The target is a GCN5-related N-acetyltransferase from Cyclobacteriaceae.

Target sequence: MVIKEISIGEALPIRQKAMWPDESMDFVKVEGDEKAVHLGLLLDRKLISVVSIFGTGEVVQFRKFGTLPDYQKRGFGSKLLVYLIGFLKERSVKKIWCNARTERVDFYEGFGFTATTKTFFKTGKEYVIMEMEL

Starting minibinder: NRRAFLKRVERNGGRDGLYIKAIRAIEAFPDKSDEALFEFFSKEFPDMDKELIRLVIKVYKPR

Structure prediction before any mutation:
């Protein structure tokens, strides 16, 4: 099992399969992908979990954190998240944040994130901004 | 209540629950060396991957 930096071209298919399997590849692209850092977890040379990091200062956002359906609930997302936190600490990042589904709040809190008071709805789903000081 | 909910998540969290337990143990024992923590987690969580134990210690242990 290997975690490493990957290209946007490698990340996009995993985003699509994990999060929006019925949408086009263009749908899963986000502004700034070309300047973002993409991380991937490979199991037996197969890319199964991805996350993308946006921003270059002391405060960065991660987005598009997804694991292929057949590999979910097996600790791979947790491994990638811990790696991500360490990766950003090594780069002197001071705070990370994300838009978390409200059903995932307890998961992120277990890894040291705190929910803010900022919530919003998108496509009928509720999100909360979560953050972690490094 | 949030603390009771977190206990239920830990009981039902599977491998994610193991990571959360490890993080809390590191926070509870800030004076333990990396080697002492590694030996403790290896015994307490025998099914947890050794590389992963080292990663959790590296990332979460105060320096």
């Amino acid at each position: 099992m290997v975690i490493k930096e990957i290209s946007i071209g490698e990340a996009l298919p995993i985003r699509q399969k994990a999060m929006w399997p019925d949408e086009s590849m263009d749908f899963v692209k986000v502004e700034g992908d070309e300047k973002a850092v993409h991380l991937g977890l490979l199991l037996d040379r197969k890319l199964i979990s991805v996350v993308s990091i946006f921003g270059t200062g002391e405060v960065v956002q991660f987005r598009k954190f997804g694991t292929l359906p057949d590999y979910q609930k097996r600790g791979f997302g947790s491994k990638l998240l811990v790696y991500l936190i360490g990766f950003l600490k090594e780069r002197s990042v001071k705070k990370i944040w994300c838009n978390a589904r409200t059903e995932r709040v307890d998961f992120y809190e277990g890894f040291g994130f705190t929910a803010t008071t900022k919530t919003f709805f998108k496509t009928g789903k509720e999100y909360v901004i979560m953050e972690m000081e490094l | 209540n949030r603390r009771a909910f977190l206990k239920r998540v830990e009981r039902n969290g599977g491998r994610d629950g193991l990571y959360i337990k490890a993080i809390r143990a590191i926070e509870a024992f800030p004076d333990k060396s990396d080697e002492a923590l590694f030996e403790f987690f290896s015994k307490e969580f025998p099914d947890m991957d050794k590389e992963l134990i080292r990663l959790v210690i590296k990332v979460y242990k105060p320096r």

All structures and outcomes here are computed predictions, untested by experiment.

From what the model says, p.Phe40Tyr in the binder likely has no effect on binding. Position 40 lies in helix 3, where neither ring makes lasting contact with the target, so the added hydroxyl has no partner across the interface. The starting design remains the current lead.

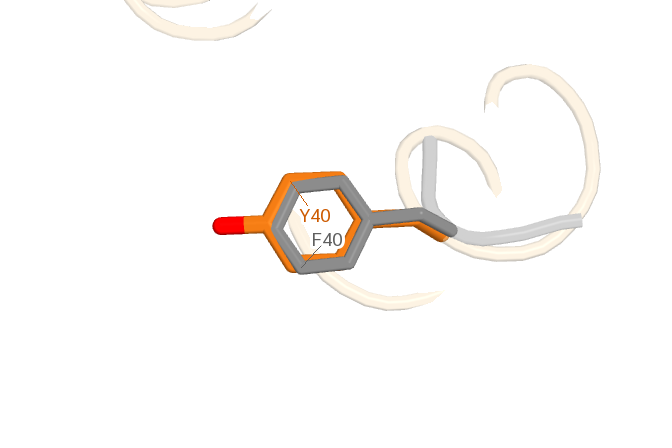
The p.Phe40Tyr site, with the old side chain gray and the new one orange; target residues, blue in close-ups, are too distant to appear. Here and below, any dashes link polar atoms that lie close in one sampled model; the text goes by what most predictions agree on, which may be fewer bonds.

After p.Leu52Phe, the binder is predicted to bind tighter. In helix 4, Leu52 rests against the target's Lys79; phenylalanine keeps that contact and also reaches Val82, a turn further along the same target helix. The larger ring presumably covers more nonpolar surface. This mutant becomes the current lead.

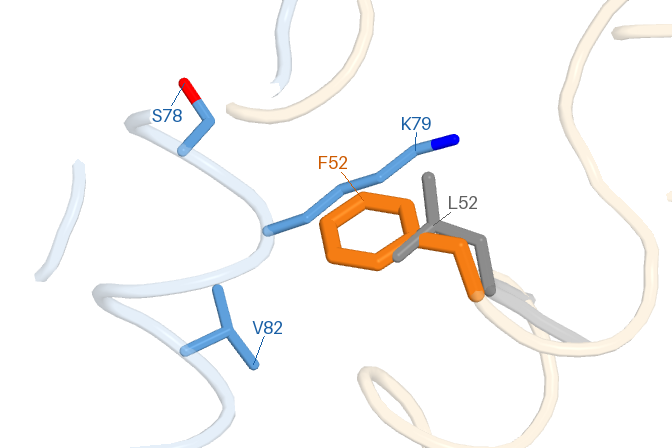
The p.Leu52Phe swap beside target Ser78, Lys79 and Val82.

With p.Lys58Arg, predicted affinity for the target is maintained. Lys58 in helix 4 forms a salt bridge with target Glu90, and arginine does the same, so either positive group seems to serve. The lead keeps its lysine.

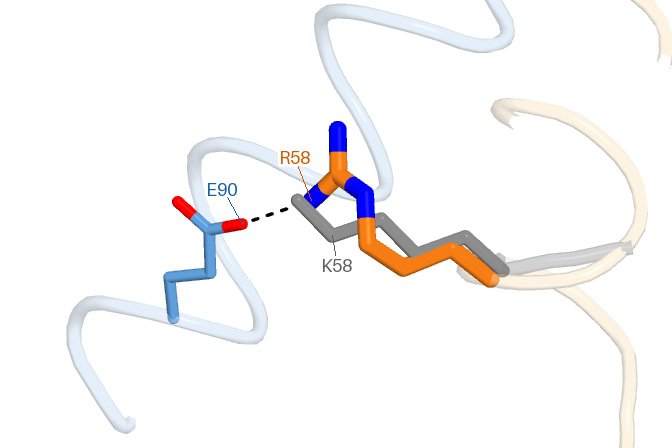
The p.Lys58Arg swap with target Glu90.

Modelling p.Gly14Tyr, p.Tyr19Leu and p.Tyr60Ile together places the mutant far below the current lead. The binder's loop residue Gly14 has no regular partner, but its Tyr19 lies against target Gly75, Ser78, Lys79 and Phe111. Its Tyr60 meets target Val82 and Phe111 and hydrogen-bonds to the Phe111 backbone. The mutant cannot be placed reliably, so its contacts are unknown. Losing both rings could be costly, as could replacing a flexible glycine.

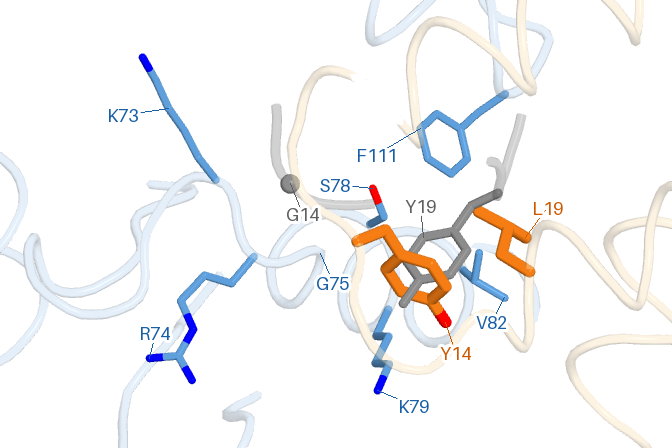
The p.Tyr19Leu and p.Gly14Tyr swaps, with target residues including Gly75, Ser78, Lys79 and Phe111.

As for p.Gly14His, p.Leu55Val and p.Val59Glu, the combination greatly weakens predicted affinity. In the lead's helix 4, Leu55 covers target Val82 and Tyr83, while Val59 sits against target Val82, Ile85 and Gly86, with a backbone hydrogen bond to Lys89. No trustworthy arrangement emerges for the mutant. A carboxylate would plausibly suit that nonpolar patch poorly, though its effect cannot be separated from the other swaps.

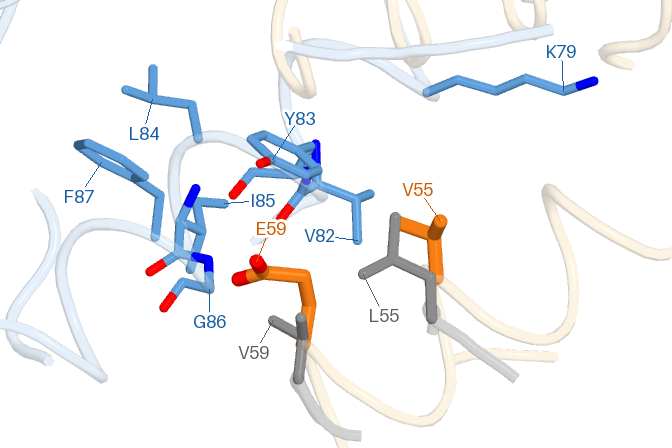
The p.Val59Glu and p.Leu55Val swaps laid onto the earlier pose, near target Val82, Tyr83, Ile85 and Gly86.

The model suggests that combining p.Asn12Glu, p.Asp49Met, p.Leu55Glu and p.Lys58His likely diminishes binding. In the lead, Asn12 makes no stable contact and the loop residue Asp49 only grazes target Lys79. The likelier causes are a charge replacing Leu55, against target Val82 and Tyr83, and a mostly neutral histidine replacing the lysine that pairs with target Glu90. The mutant's position is too uncertain to confirm either.

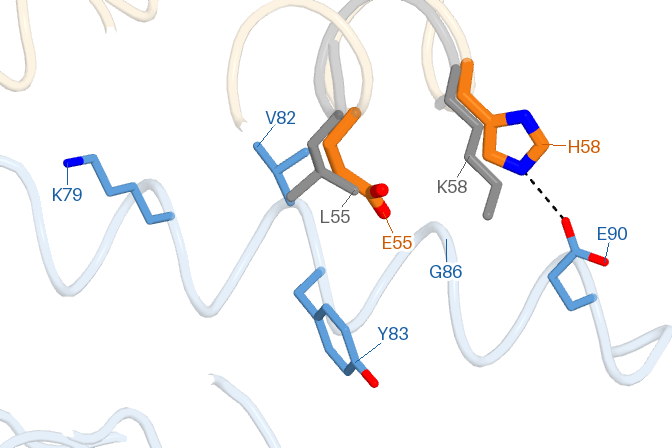
The p.Leu55Glu and p.Lys58His swaps near target Val82, Tyr83 and Glu90.

After p.Arg3Glu, p.Phe29Glu, p.Glu44Lys and p.Phe52Leu, the binder is predicted to bind more loosely. Positions 3, 29 and 44 stay off the interface, while Leu52 holds target Lys79 but lets go of Val82. Elsewhere, binder Tyr19 gains a hydrogen bond to the backbone of target Gly75, and binder Asp16 loses contact with target Phe107. The decline fits the earlier benefit of Phe52, although the charge changes may contribute.

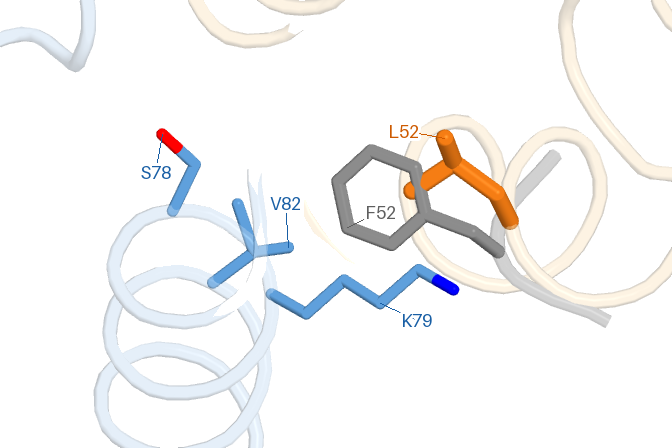
The p.Phe52Leu swap beside target Ser78, Lys79 and Val82.

With p.Asn12Glu alone, computed affinity stays about the same. Neither the amide nor the carboxylate engages the target from this helix 1 position, which suggests that this swap was not the main trouble when it came with three others. The lead is unchanged.

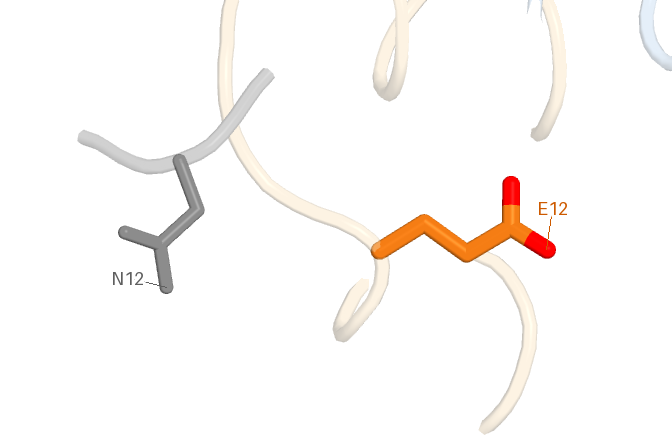
The p.Asn12Glu site, with the old binder laid onto the new pose and no target residue in range.

The prediction for p.Glu10Leu with p.Arg15Pro puts the pair above the current lead. Position 10 in helix 1 has no persistent contact either way. At the start of helix 2, Arg15 only brushes target Arg74 and Gly75, whereas proline settles against Arg74. Proline often suits a helix's first turn, and removing a positive charge beside an arginine may help too. The swaps are not separated here, and both are carried forward.

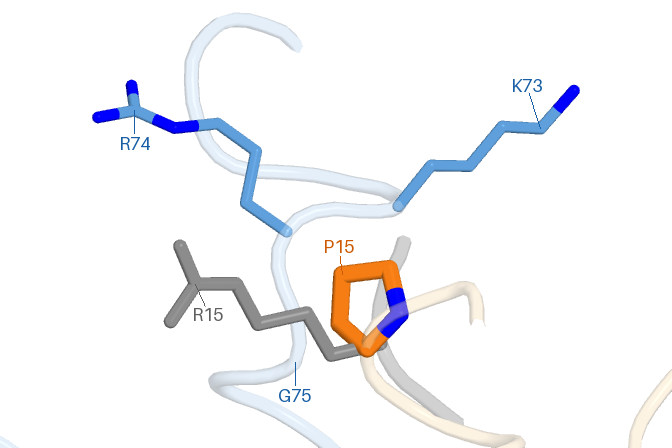
The p.Arg15Pro swap beside target Lys73, Arg74 and Gly75.

Taken alone, p.Tyr60Met weakens predicted affinity for the target. Tyr60, in helix 4, touches target Val82 and Phe111 and hydrogen-bonds to the latter's backbone. Methionine lies against target Ile85 and Phe111 but has no hydroxyl to make that bond, which may explain the loss in this background. The swap is set aside.

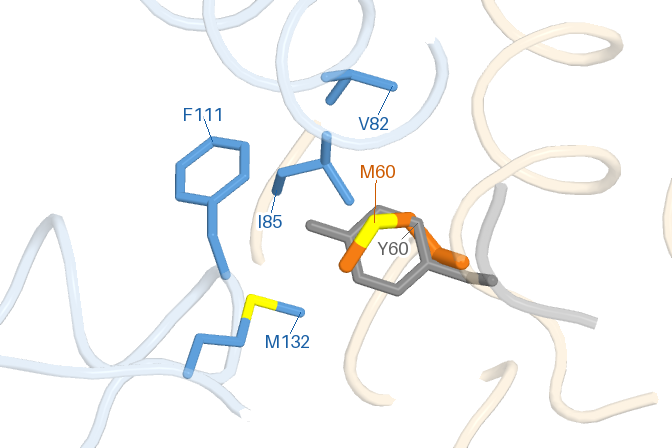
The p.Tyr60Met swap among target Val82, Ile85, Phe111 and Met132.

According to the model, p.Lys58Arg, now made on the lead carrying Pro15, likely leaves binding unchanged. Both side chains again pair with target Glu90, and arginine's broader charged group brings no apparent advantage. Lys58 stays.

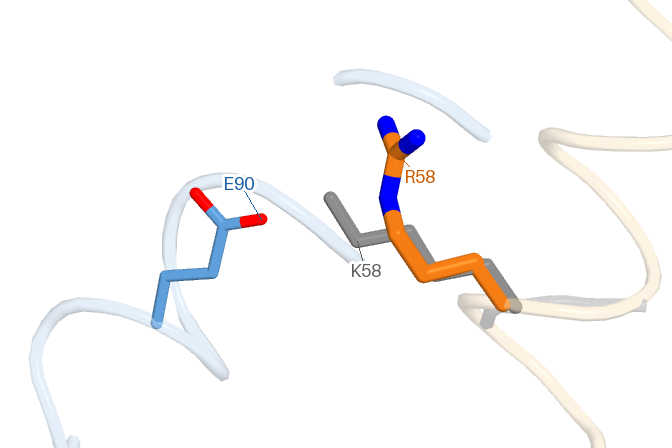
The p.Lys58Arg swap opposite target Glu90.

After p.Val56Leu, the binder is expected to bind tighter. Val56 in helix 4 scarcely reaches target Val82, while leucine, one carbon longer, makes full contact. It probably fills a gap beside the binder's Phe52, Leu55 and Val59, which gather around the same valine. Leu56 joins the current lead.

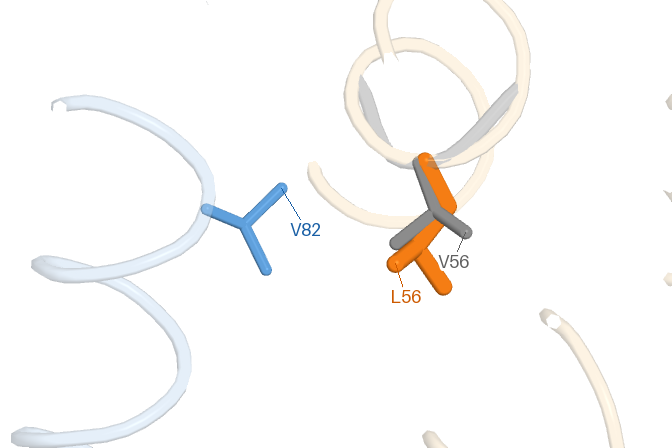
The p.Val56Leu swap with target Val82.

With p.Tyr19Ile, p.Phe41Leu and p.Tyr60Met, predicted affinity improves. In helix 2, Ile19 retains target Ser78, Lys79 and Phe111, though it misses Gly75 in this model. Position 41 in helix 3 stays clear of the target, and Met60 keeps target Phe111 without the hydrogen bond. Binder Arg24 gains contact with target Gly110, and binder Val59 with target Gly86. Since p.Tyr60Met was unfavorable alone, its effect may depend on its neighbors, now including Leu56, or the other swaps may outweigh it. All three enter the lead.

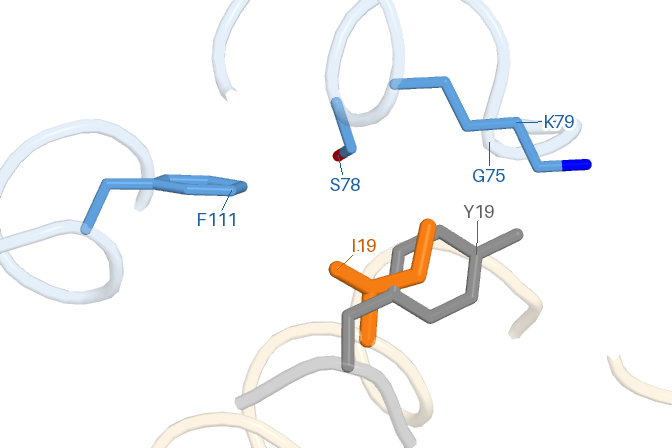
The p.Tyr19Ile swap among target Gly75, Ser78, Lys79 and Phe111.

Modelled against the target, the mutant with p.Arg24Ala, p.Leu55Val and p.Leu56Arg falls far below the current lead. The lead's Arg24, in helix 2, hydrogen-bonds to the target backbone at Glu109 and Gly110, and both leucines press on target Val82. The mutant has no dependable placement. Alanine cannot make those side-chain bonds, valine has less reach, and arginine brings charge into a hydrophobic cluster; any of these could contribute.

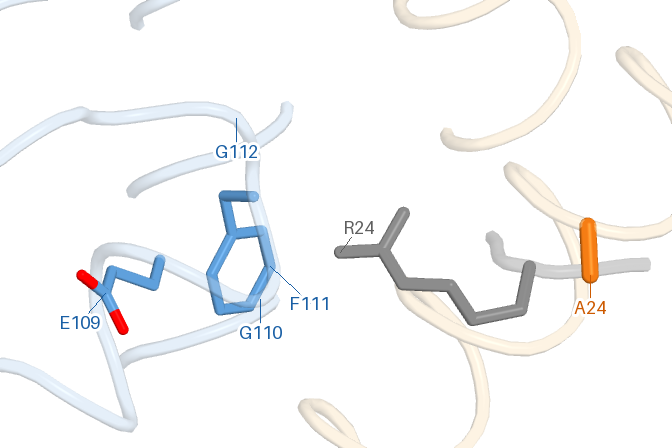
The p.Arg24Ala swap laid onto the earlier pose, beside target Glu109, Gly110, Phe111 and Gly112.

The reversal p.Leu10Glu leaves predicted affinity as it is. Neither residue holds onto the target from helix 1. This indifference suggests that Pro15 supplied the gain when positions 10 and 15 changed together. The lead retains Leu10.

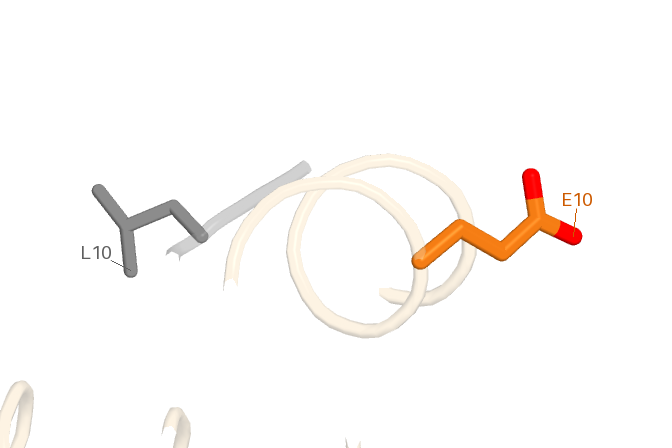
The p.Leu10Glu site, with the old binder laid onto the new pose and no target residue near enough to draw.

From what the model says, p.Asn12Glu, p.Ala25Leu, p.Glu27Lys and p.Phe29Gln together likely enhance binding. Positions 12, 25 and 29 have no consistent target partner before or after. Lys27 in helix 2 comes just within reach of target Phe111 and Gly112, while binder Arg24 loses its packing and hydrogen bond with target Gly110. These contacts do not explain the gain. All four swaps are kept.

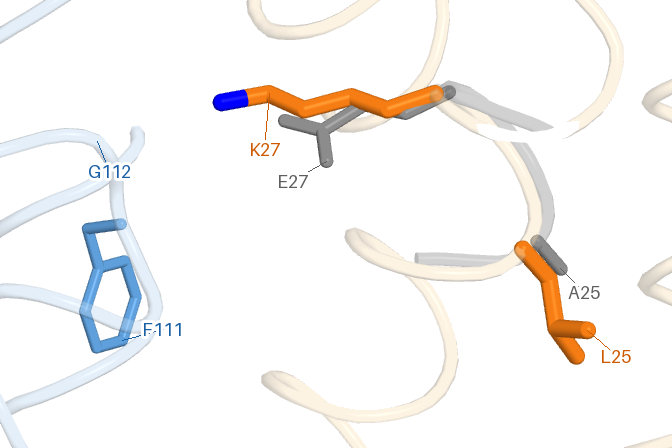
The p.Glu27Lys and p.Ala25Leu swaps with target Phe111 and Gly112.

After p.Ile19Met and p.Phe52Gln, the binder is expected to hold the target more loosely. Ile19 reaches target Gly75 in the current lead's model; methionine keeps only Ser78, Lys79 and Phe111. Gln52 merely skims target Lys79 and Val82, where the ring sat firmly, and binder Leu55 loses target Tyr83. A polar amide is probably a poor substitute on this patch, though Met19 may share the blame.

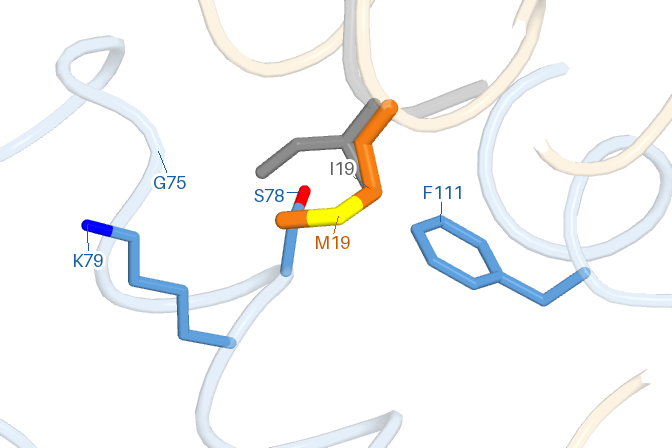
The p.Ile19Met swap among target Gly75, Ser78, Lys79 and Phe111.

With p.Phe52Leu, p.Leu56Ala and p.Lys58Leu, computed affinity worsens sharply. Leu52 keeps target Lys79 but loses Val82, Ala56 hardly reaches that valine, and Leu58 gives up the salt bridge to target Glu90. Binder Ile19 also loses target Lys79. A new salt bridge from binder Asp49 to that lysine, and contact between binder Met60 and target Ile85, apparently cannot compensate for thinning so much of the helix 4 interface.

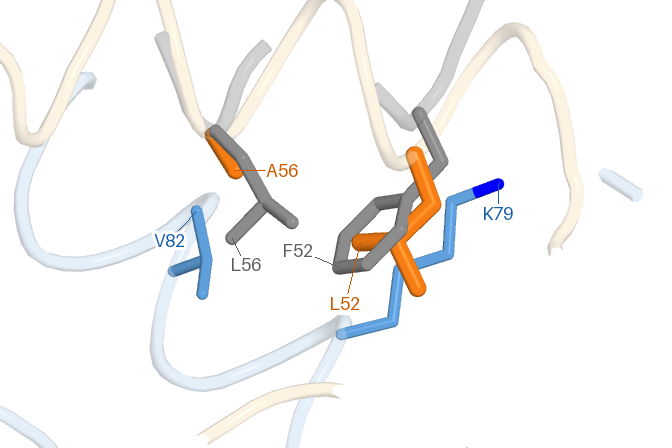
The p.Phe52Leu and p.Leu56Ala swaps beside target Lys79 and Val82.

The calculation for p.Leu55Glu with p.Met60Ala places the mutant below the current lead. Glu55 keeps target Val82 but loses Tyr83, and Ala60 gives up target Val82 and Phe111. The binder shifts: its Lys61 makes a backbone hydrogen bond to target Lys89, and its Arg63 bonds to the backbone of target Val93 and Leu134. Meanwhile its Ile19 leaves target Gly75 and Lys79, and its Val59 leaves target Gly86. Polar contacts at the tail seem a poor trade for central packing.

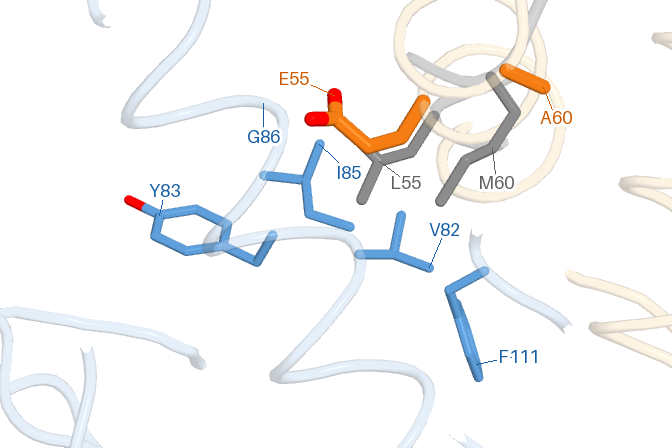
The p.Leu55Glu and p.Met60Ala swaps with target Val82, Tyr83, Ile85, Gly86 and Phe111.

The best design overall carries p.Glu10Leu, p.Asn12Glu, p.Arg15Pro, p.Tyr19Ile, p.Ala25Leu, p.Glu27Lys, p.Phe29Gln, p.Phe41Leu, p.Leu52Phe, p.Val56Leu and p.Tyr60Met. It is predicted to bind far better than the starting design, and its interface is modelled with confidence.

Final sequence: NRRAFLKRVLREGGPDGLIIKAIRLIKAQPDKSDEALFEFLSKEFPDMDKEFIRLLIKVMKPR

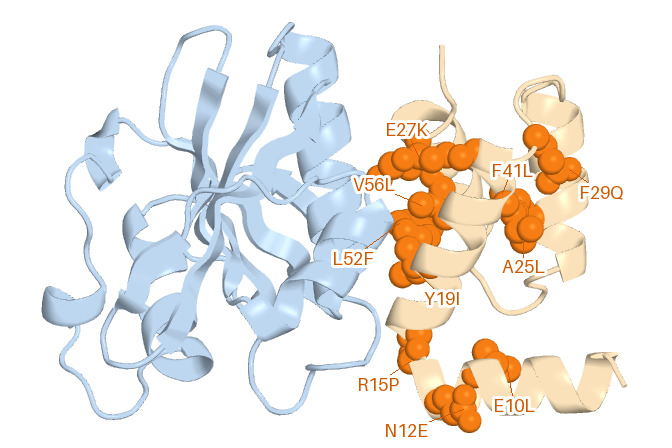
The final complex, with the target pale blue, the binder pale orange and the side chains that differ from the start as orange spheres.

The predictions favor a largely hydrophobic face, built from binder helices 2 and 4, over the target's Val82 and Phe111. On helix 4, Phe52, Leu55, Leu56, Val59 and Met60 surround target Val82. Reach appears to matter: phenylalanine outdoes leucine at 52, and leucine outdoes valine at 56, each as a single swap. Position 60 favors a large side chain against target Phe111, with tyrosine preferred in the direct comparison and methionine succeeding only alongside other changes. At 58, lysine and arginine serve about equally opposite target Glu90.

On helix 2, the favored design sets Pro15 against target Arg74 and has Asp16 hydrogen-bonding to target Ser78. Its Ile19, Ile20 and Ile23 cover target Phe111, with Ile19 also spanning target Gly75, Ser78 and Lys79. Binder positions 16, 20 and 23 are never varied, so their preferences are untested.

The models disfavor mutants that put charged or polar side chains at binder positions 52, 55, 56 or 59, or that shrink the residues around target Val82, although that evidence comes from combined swaps. The same caution applies to removing the positive charge at 58. Single swaps away from the interface, at binder positions 10, 12 and 40, leave predicted binding about where it was.